# Side-chain edits in a minibinder against PyrR

The target is the bifunctional protein PyrR.

Target sequence: MSQLLEPRASTPQLLDAVQLERLTLRLAHEIIEHHPQLDGVVLVGIRTRGVPLAQRLARTLTDLGLDAPPVAGLDPREYRDDRPRHDNGQRGALTAPDGGPLPRIDGAKIIVVDDVVFTGRTLRAALDALLSVGRPAAVEVLALVDRGHRELPLKATYVGKNVPTAPGDRVSVRLREIDGVDGAWLLQGARV

Starting binder sequence: MSIEADGLVFALFRIVRLKGDRLEVPAVAVDEDNDEIELEPLELPLEELRKGPVTREIEFDDKVYEATLVLSNPDDPEKPSAEFESVRRIR

Folding the sequences together gives this model.
């Protein structure tokens, strides 16, 4: 018999499930402001948690009365400077989480979806991975949480929550589809 | 509670599974760009954990870390959980 136990209250919580749902709805409306008919829009979620976030955004757009954009997953691991390049047994960066055909990247308006953005290094790797499979017409970035402190000149087009943090902090996003709970927490790395 | 080692922040979430006499504890490591490294859940013998710290090896990306874990809720026998006491890279 197994039992799920919730996080301790002493871990600072940045978002609860209700706040996360509200941010998702706001982000969907912001996408519509930039793309009123979603023409040529493809949502590309960065594995792991960017994919379910992108899927939630697509469902939210459907609930708002629009044709949902296609959703693909993107695995940037082979393009990170600090990672072994051979650990991906599949060379294709793009996946179809719904089991359908992969959307065309050429000429598309790509919205890259990520849970947390910090220095921009993962976004750069994701851009490299995306450009290896096609030539989009435009690329925008959506981040549920933006920690700031960018080391690269990359800016998220859509930000759910700006969370200023200390350099040693981290943010962990949990999504019910993967983690059994929705939320975001501040992880403080001090040893005490 | 989370702990920093080797430029990573290691954390356990309190969403744990109690399977008979073992805790199955989800663990993460988060790098300097805030990317999460998914770790296999740590399996901790509850009776040993009640007696004192338990040591486990965490392996990913050809690196190995030695983690020492302690019981975090010793006074709540229905909701046992664990915390990192220390983490260090050993390979």
């Amino acid at each position: 018999m197994s039992q799920l136990l919730e996080p301790r209250a002493s871990t600072p919580q940045l978002l609860d499930a209700v706040q996360l749902e509200r941010l998702t709805l706001r982000l969907a409306h912001e996408i519509i402001e930039h793309h009123p008919q979603l023409d040529g829009v493809v949502l590309v979620g960065i594995r792991t948690r960017g994919v379910p976030l992108a899927q939630r955004l697509a469902r939210t757009l459907t609930d708002l009365g629009l044709d949902a954009p296609p959703v693909a997953g993107l695995d940037p691991r082979e393009y990170r400077d600090d990672r072994p390049r051979h650990d991906n047994g599949q060379r294709g960066a793009l996946t179809a989480p719904d089991g359908g055909p992969l959307p065309r990247i050429d000429g598309a308006k790509i919205i890259v979806v990520d849970d947390v953005v910090f220095t921009g290094r993962t976004l750069r790797a994701a851009l490299d991975a995306l450009l290896s499979v096609g030539r989009p017409a435009a690329v925008e970035v959506l981040a549920l949480v933006d920690r700031g402190h960018r080391e690269l000149p990359l800016k998220a087009t859509y930000v759910g929550k700006n969370v200023p943090t200390a350099p040693g902090d981290r943010v962990s996003v949990r999504l019910r589809e993967i983690d059994g709970v929705d939320g975001a927490w501040l992880l403080q790395g001090a040893r005490v | 509670m989370s702990i920093e080692a080797d430029g990573l922040v290691f954390a356990l979430f309190r969403i744990v599974r109690l399977k008979g006499d073992r805790l199955e504890v989800p663990a993460v490591a988060v790098d300097e760009d805030n990317d999460e490294i998914e770790l296999e859940p740590l399996e901790l013998p509850l009776e040993e954990l009640r007696k004192g710290p338990v040591t486990r090896e965490i392996e990913f990306d050809d690196k190995v870390y030695e983690a020492t874990l302690v019981l975090s809720n010793p006074d709540d026998p229905e909701k046992p959980s664990a915390e990192f006491e220390s983490v260090r890279r050993i390979r």

Every structure and every effect on binding described here comes from computation rather than experiment.

## 1. E4D/F13W/R14D/A27V

With E4D/F13W/R14D/A27V, the predicted affinity of the binder for the target falls. Trp13 keeps phenylalanine's packing against target Ser172 and Trp185 but loses Arg174, while Asp14, in the same loop, leaves target Pro7. Asp4 gains a backbone hydrogen bond to target Ala190, and position 27 stays off the interface. Lost loop packing may be responsible, and the starting design is retained.

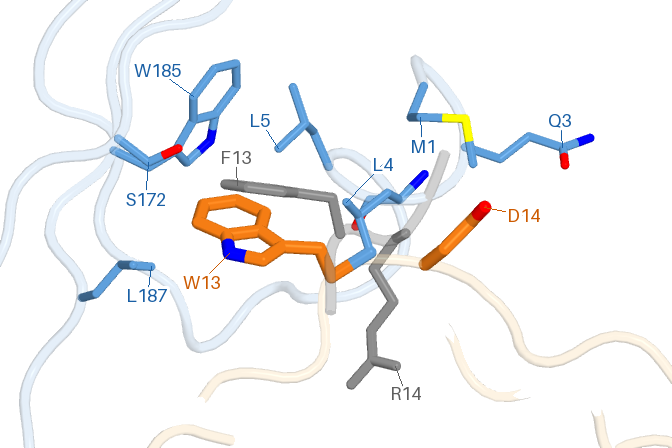
R14D and F13W near target Leu5, Ser172 and Trp185, with old side chains gray, new ones orange and target residues blue. Each close-up shows one of several predicted models, with close polar atoms joined by dashes; the text counts only contacts that most of the models share.

## 2. I15Q/K79N

When it comes to I15Q/K79N, modelled binding gets better. Gln15 keeps only target Val181 of isoleucine's partners, giving up Leu4 and Pro7. In another loop, Lys79 merely grazed target Leu5, whereas Asn79 packs against target Glu6 and hydrogen-bonds to its backbone. The short amide may suit this stretch of main chain, though neither edit is isolated. Both are carried forward.

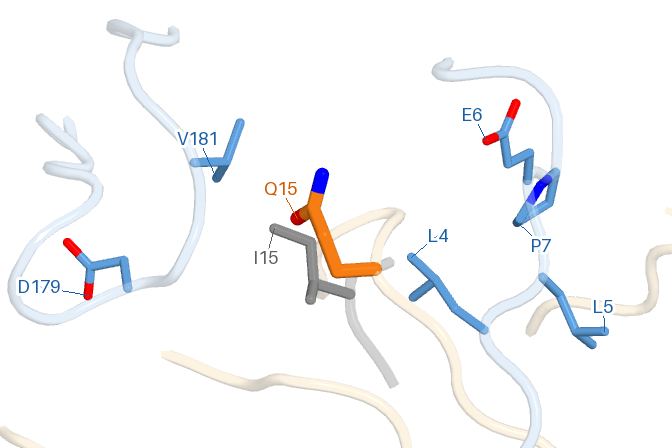
I15Q beside target Leu4, Pro7 and Val181.

## 3. F13M

With F13M applied, binding is predicted to be maintained. Methionine packs against target Arg174 and Trp185 as phenylalanine did, suggesting that an aromatic ring is dispensable here. The edit is not adopted.

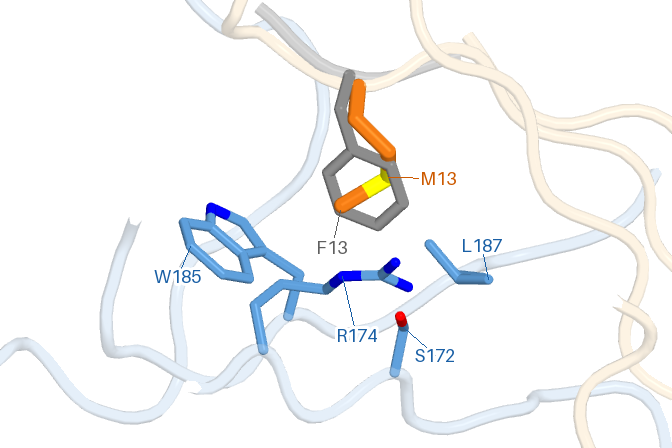
F13M against target Ser172, Arg174 and Trp185.

## 4. K19R/V30A

With K19R/V30A, computed affinity falls. Arg19 still rests on target Ser2, and Ala30 preserves valine's packing and backbone hydrogen bond with target Arg170. Alanine offers less nonpolar surface, and binder Asp35 stops packing on target Thr122, but the contacts give no clear explanation. The variant is discarded.

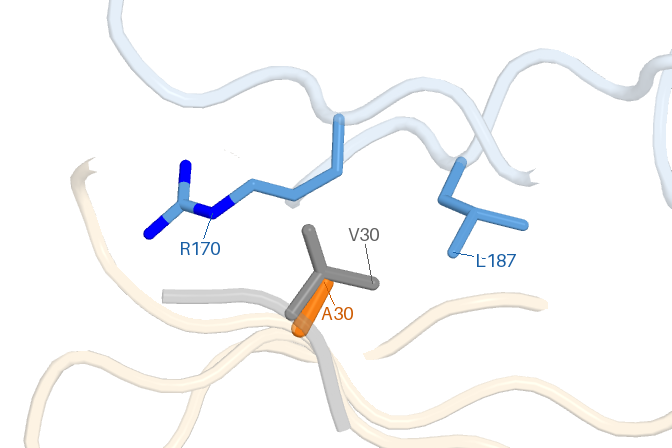
V30A near target Arg170 and Leu187.

## 5. S2T/G7W/D31E/N34Q

When it comes to S2T/G7W/D31E/N34Q, predicted binding gets much worse, and the binder can no longer be placed reliably. Previously, Ser2 hydrogen-bonded to target Gln188, the backbones of Gly7 and Asp31 bonded to target Arg170, and Asp31 paired with target Arg80. Asn34 fitted against target Val116 and Val171 while bonding to Arg147. All four replacements are larger and may crowd these sites; none is kept.

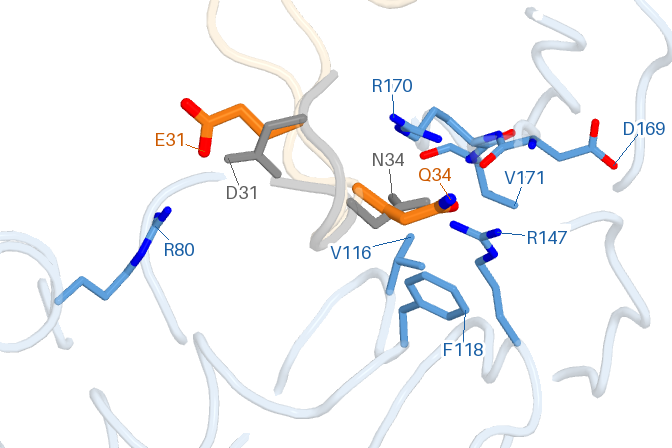
N34Q and D31E, laid onto the earlier design's pose, near target Arg80, Val116, Arg147 and Arg170.

## 6. R14P

With R14P applied, binding is expected to be enhanced. Both residues pack against target Ala9, so the contacts do not explain the gain. Proline may stiffen the binder's loop, and it removes a positive charge facing an arginine-rich target. This becomes the best design so far.

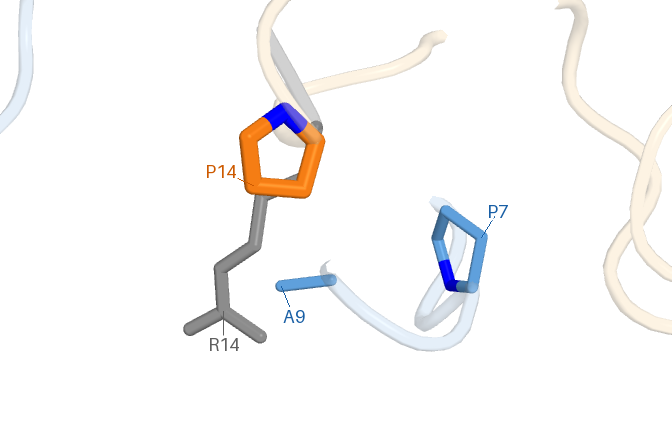
R14P beside target Pro7 and Ala9.

## 7. L12F/V30E/E78D/N79F

With L12F/V30E/E78D/N79F, predicted affinity falls sharply, leaving no trustworthy model of the complex. Leu12 and Glu78 had only marginal contacts, but Val30 packed on target Arg170 and Asn79 bonded to the backbone of target Glu6. Phenylalanine cannot donate that side-chain hydrogen bond, and glutamate replaces a compact nonpolar group with a charge. Either could contribute, and the variant is dropped.

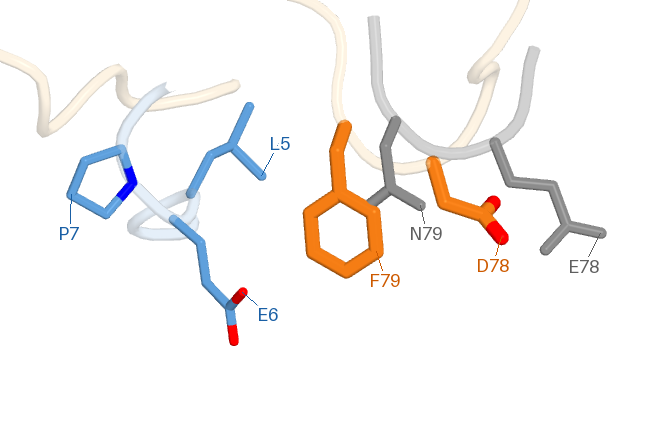
N79F and E78D with target Leu5, Glu6 and Pro7.

## 8. S2N/N79E

When it comes to S2N/N79E, modelled binding gets worse. Asn2 trades packing on target Leu187 and Gln188 for hydrogen bonds to the backbones of Gln188 and Ala190. Glu79 loses the bond to target Glu6 and only brushes it and Pro7, plausibly because a carboxylate cannot donate as asparagine does and meets a like charge. Neither edit is retained.

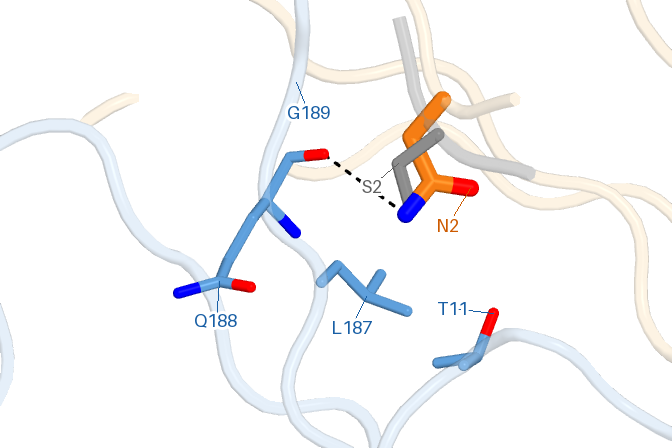
S2N beside target Leu187, Gln188 and Gly189.

## 9. E4D/V9R

With E4D/V9R applied, predicted binding is reduced. The shorter Asp4 loses contact with target Gly189. In the second strand, Arg9 keeps valine's packing on target Arg170 and Leu187 and bonds to the backbones of Gly168 and Leu187, but brings its positive charge close to Arg170. Binder Gly7 also loses its bond to that arginine. Repulsion may outweigh the new bonds, and the variant is set aside.

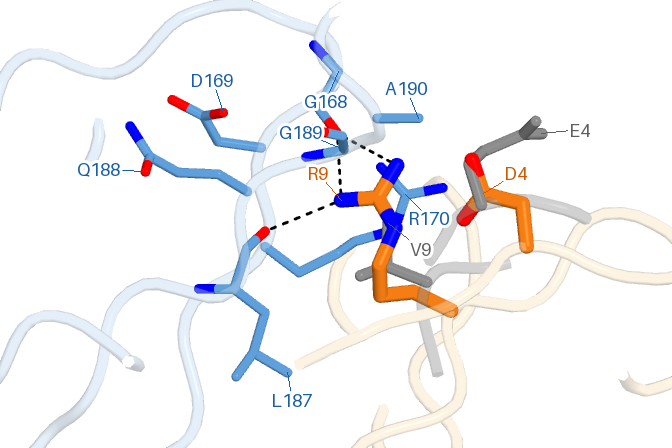
V9R and E4D near target Gly168, Arg170, Leu187 and Gly189.

## 10. Q15G/V16M/L18I/L23A

With Q15G/V16M/L18I/L23A, computed affinity falls steeply. Gly15 gives up target Val181, and Met16 packs on target Leu5 without valine's backbone bond to it. Ile18 loses both packing on that leucine and a backbone bond to target Gln3, while Ala23 loses a faint contact. The binder appears to release the target's N-terminal segment, which probably explains the decline. The edits are discarded.

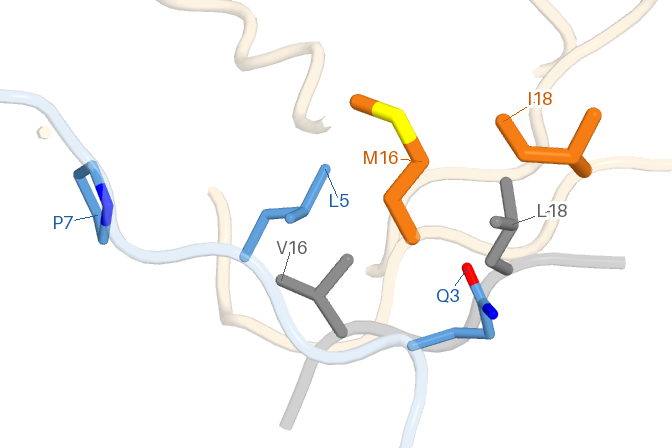
V16M and L18I alongside target Gln3, Leu5 and Pro7.

## 11. M1P/S2A/F13M/E78S

When it comes to M1P/S2A/F13M/E78S, predicted binding gets better. Ala2, in the first strand, still packs on target Leu187 and gains a backbone hydrogen bond with Gln188. Met13 adds target Ser172 to Arg174 and Trp185, and binder Pro14 and Gln15 now also meet Trp185. Pro1 and Ser78 contribute little or no contact. Because F13M alone was neutral earlier, the gain may depend on the combination. All four edits are carried forward.

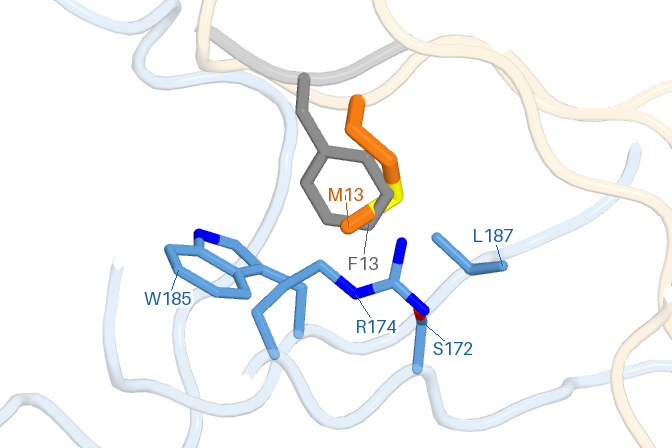
F13M near target Ser172, Arg174, Trp185 and Leu187.

## 12. L18I/E32N/D33Y/D35N

With L18I/E32N/D33Y/D35N applied, binding is expected to be reduced. Ile18 keeps leucine's contacts this time, and Asn32 exchanges a like-charge approach to target Asp82 for a bond to target Arg170. However, Tyr33 merely packs nearby, abandoning aspartate's hydrogen bonds to target Thr119, Arg121 and Thr122, and Asn35 loses the salt bridge to target Arg80. Removing three acids from this basic surface may be too costly, and the variant is dropped.

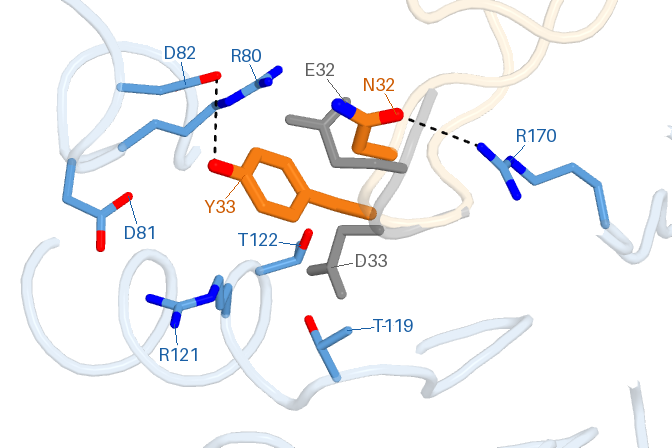
D33Y and E32N among target Arg80, Asp82, Thr119, Arg121 and Arg170.

## 13. V16F/D33H/E36Q/E83L

With V16F/D33H/E36Q/E83L, predicted affinity stays about where it was. His33 also forfeits aspartate's hydrogen bonds, and Gln36 keeps its bond to target Ser172 but loses salt bridges to Arg49 and Arg174. Phe16 adds packing on target Leu5, while position 83 stays off the interface. Either the added packing compensates or these polar contacts matter less than they appear to. The best design so far stands.

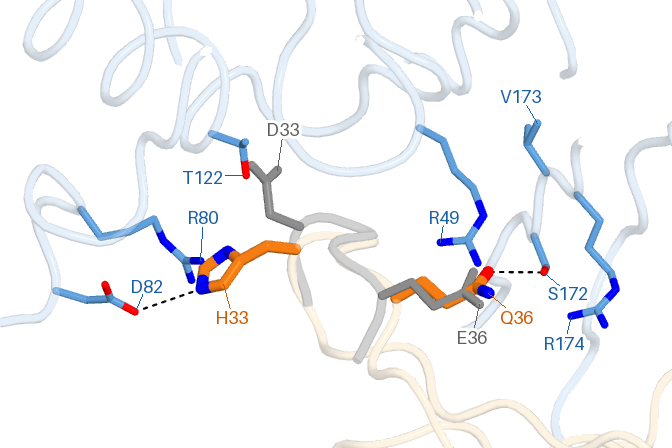
D33H and E36Q near target Arg49, Thr122, Ser172 and Arg174.

## 14. A2V

When it comes to A2V, modelled binding is essentially unchanged. Valine still packs on target Leu187 but lacks alanine's backbone bond to Gln188, so that bond seems dispensable. Alanine is retained.

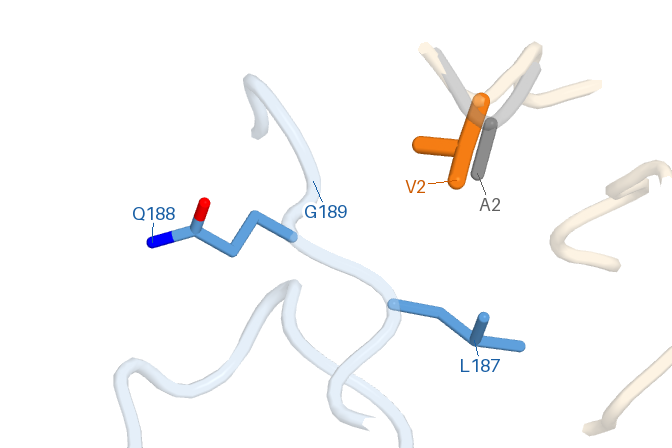
A2V beside target Leu187 and Gln188.

## 15. R17Y

With R17Y applied, predicted binding is maintained. Tyrosine lies against target Ser2, Gln3 and Leu4 just as arginine did, suggesting that this strand position supplies surface rather than a necessary charge. Arginine stays.

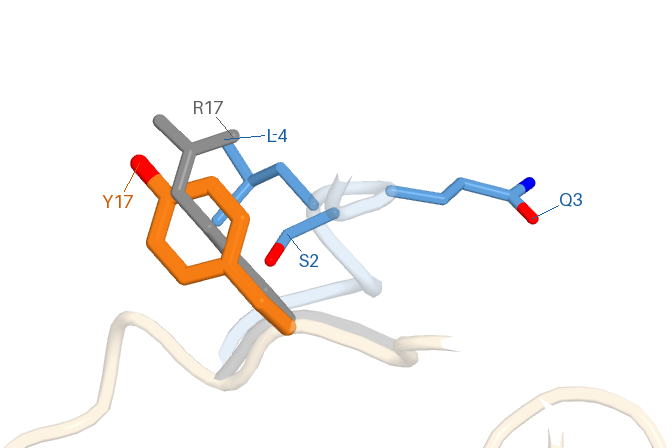
R17Y against target Ser2, Gln3 and Leu4.

## What the target asks of a binder

The best design overall is variant 11, which carries M1P/S2A/F13M/R14P/I15Q/E78S/K79N and is predicted to bind far better than the starting design.

Final binder sequence: PAIEADGLVFALMPQVRLKGDRLEVPAVAVDEDNDEIELEPLELPLEELRKGPVTREIEFDDKVYEATLVLSNPDDPSNPSAEFESVRRIR

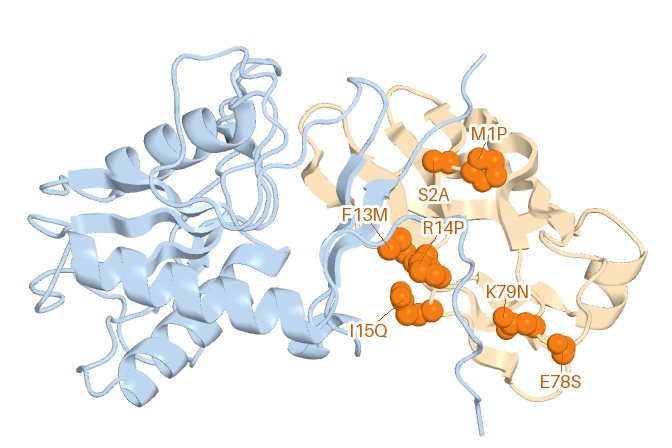
The final complex, with the target pale blue, the binder pale orange and side chains that differ from the start as orange spheres.

The predictions favor a binder that holds the target's N-terminal segment through backbone bonds from Val16 and Leu18, with Asn79 donating a hydrogen bond to target Glu6. They also favor nonpolar cover of the target's strands: alanine or valine at position 2 against target Leu187, Val9 and Val30 against target Arg170, and methionine or phenylalanine at position 13, followed by Pro14, against target Trp185. Binder Asp31, Asp33, Asp35, Glu36 and Glu38 complement the target's arginines and threonines around a closely fitted Asn34, although Asp33 and Glu36 can be replaced together in at least one combination.

Judging from variants with several edits each, the changes to avoid are positive charge beside target Arg170, loss of the amide at binder position 79, extensive removal of acids, enlargement of several closely fitted residues, and anything that loosens the hold on the target's N-terminus.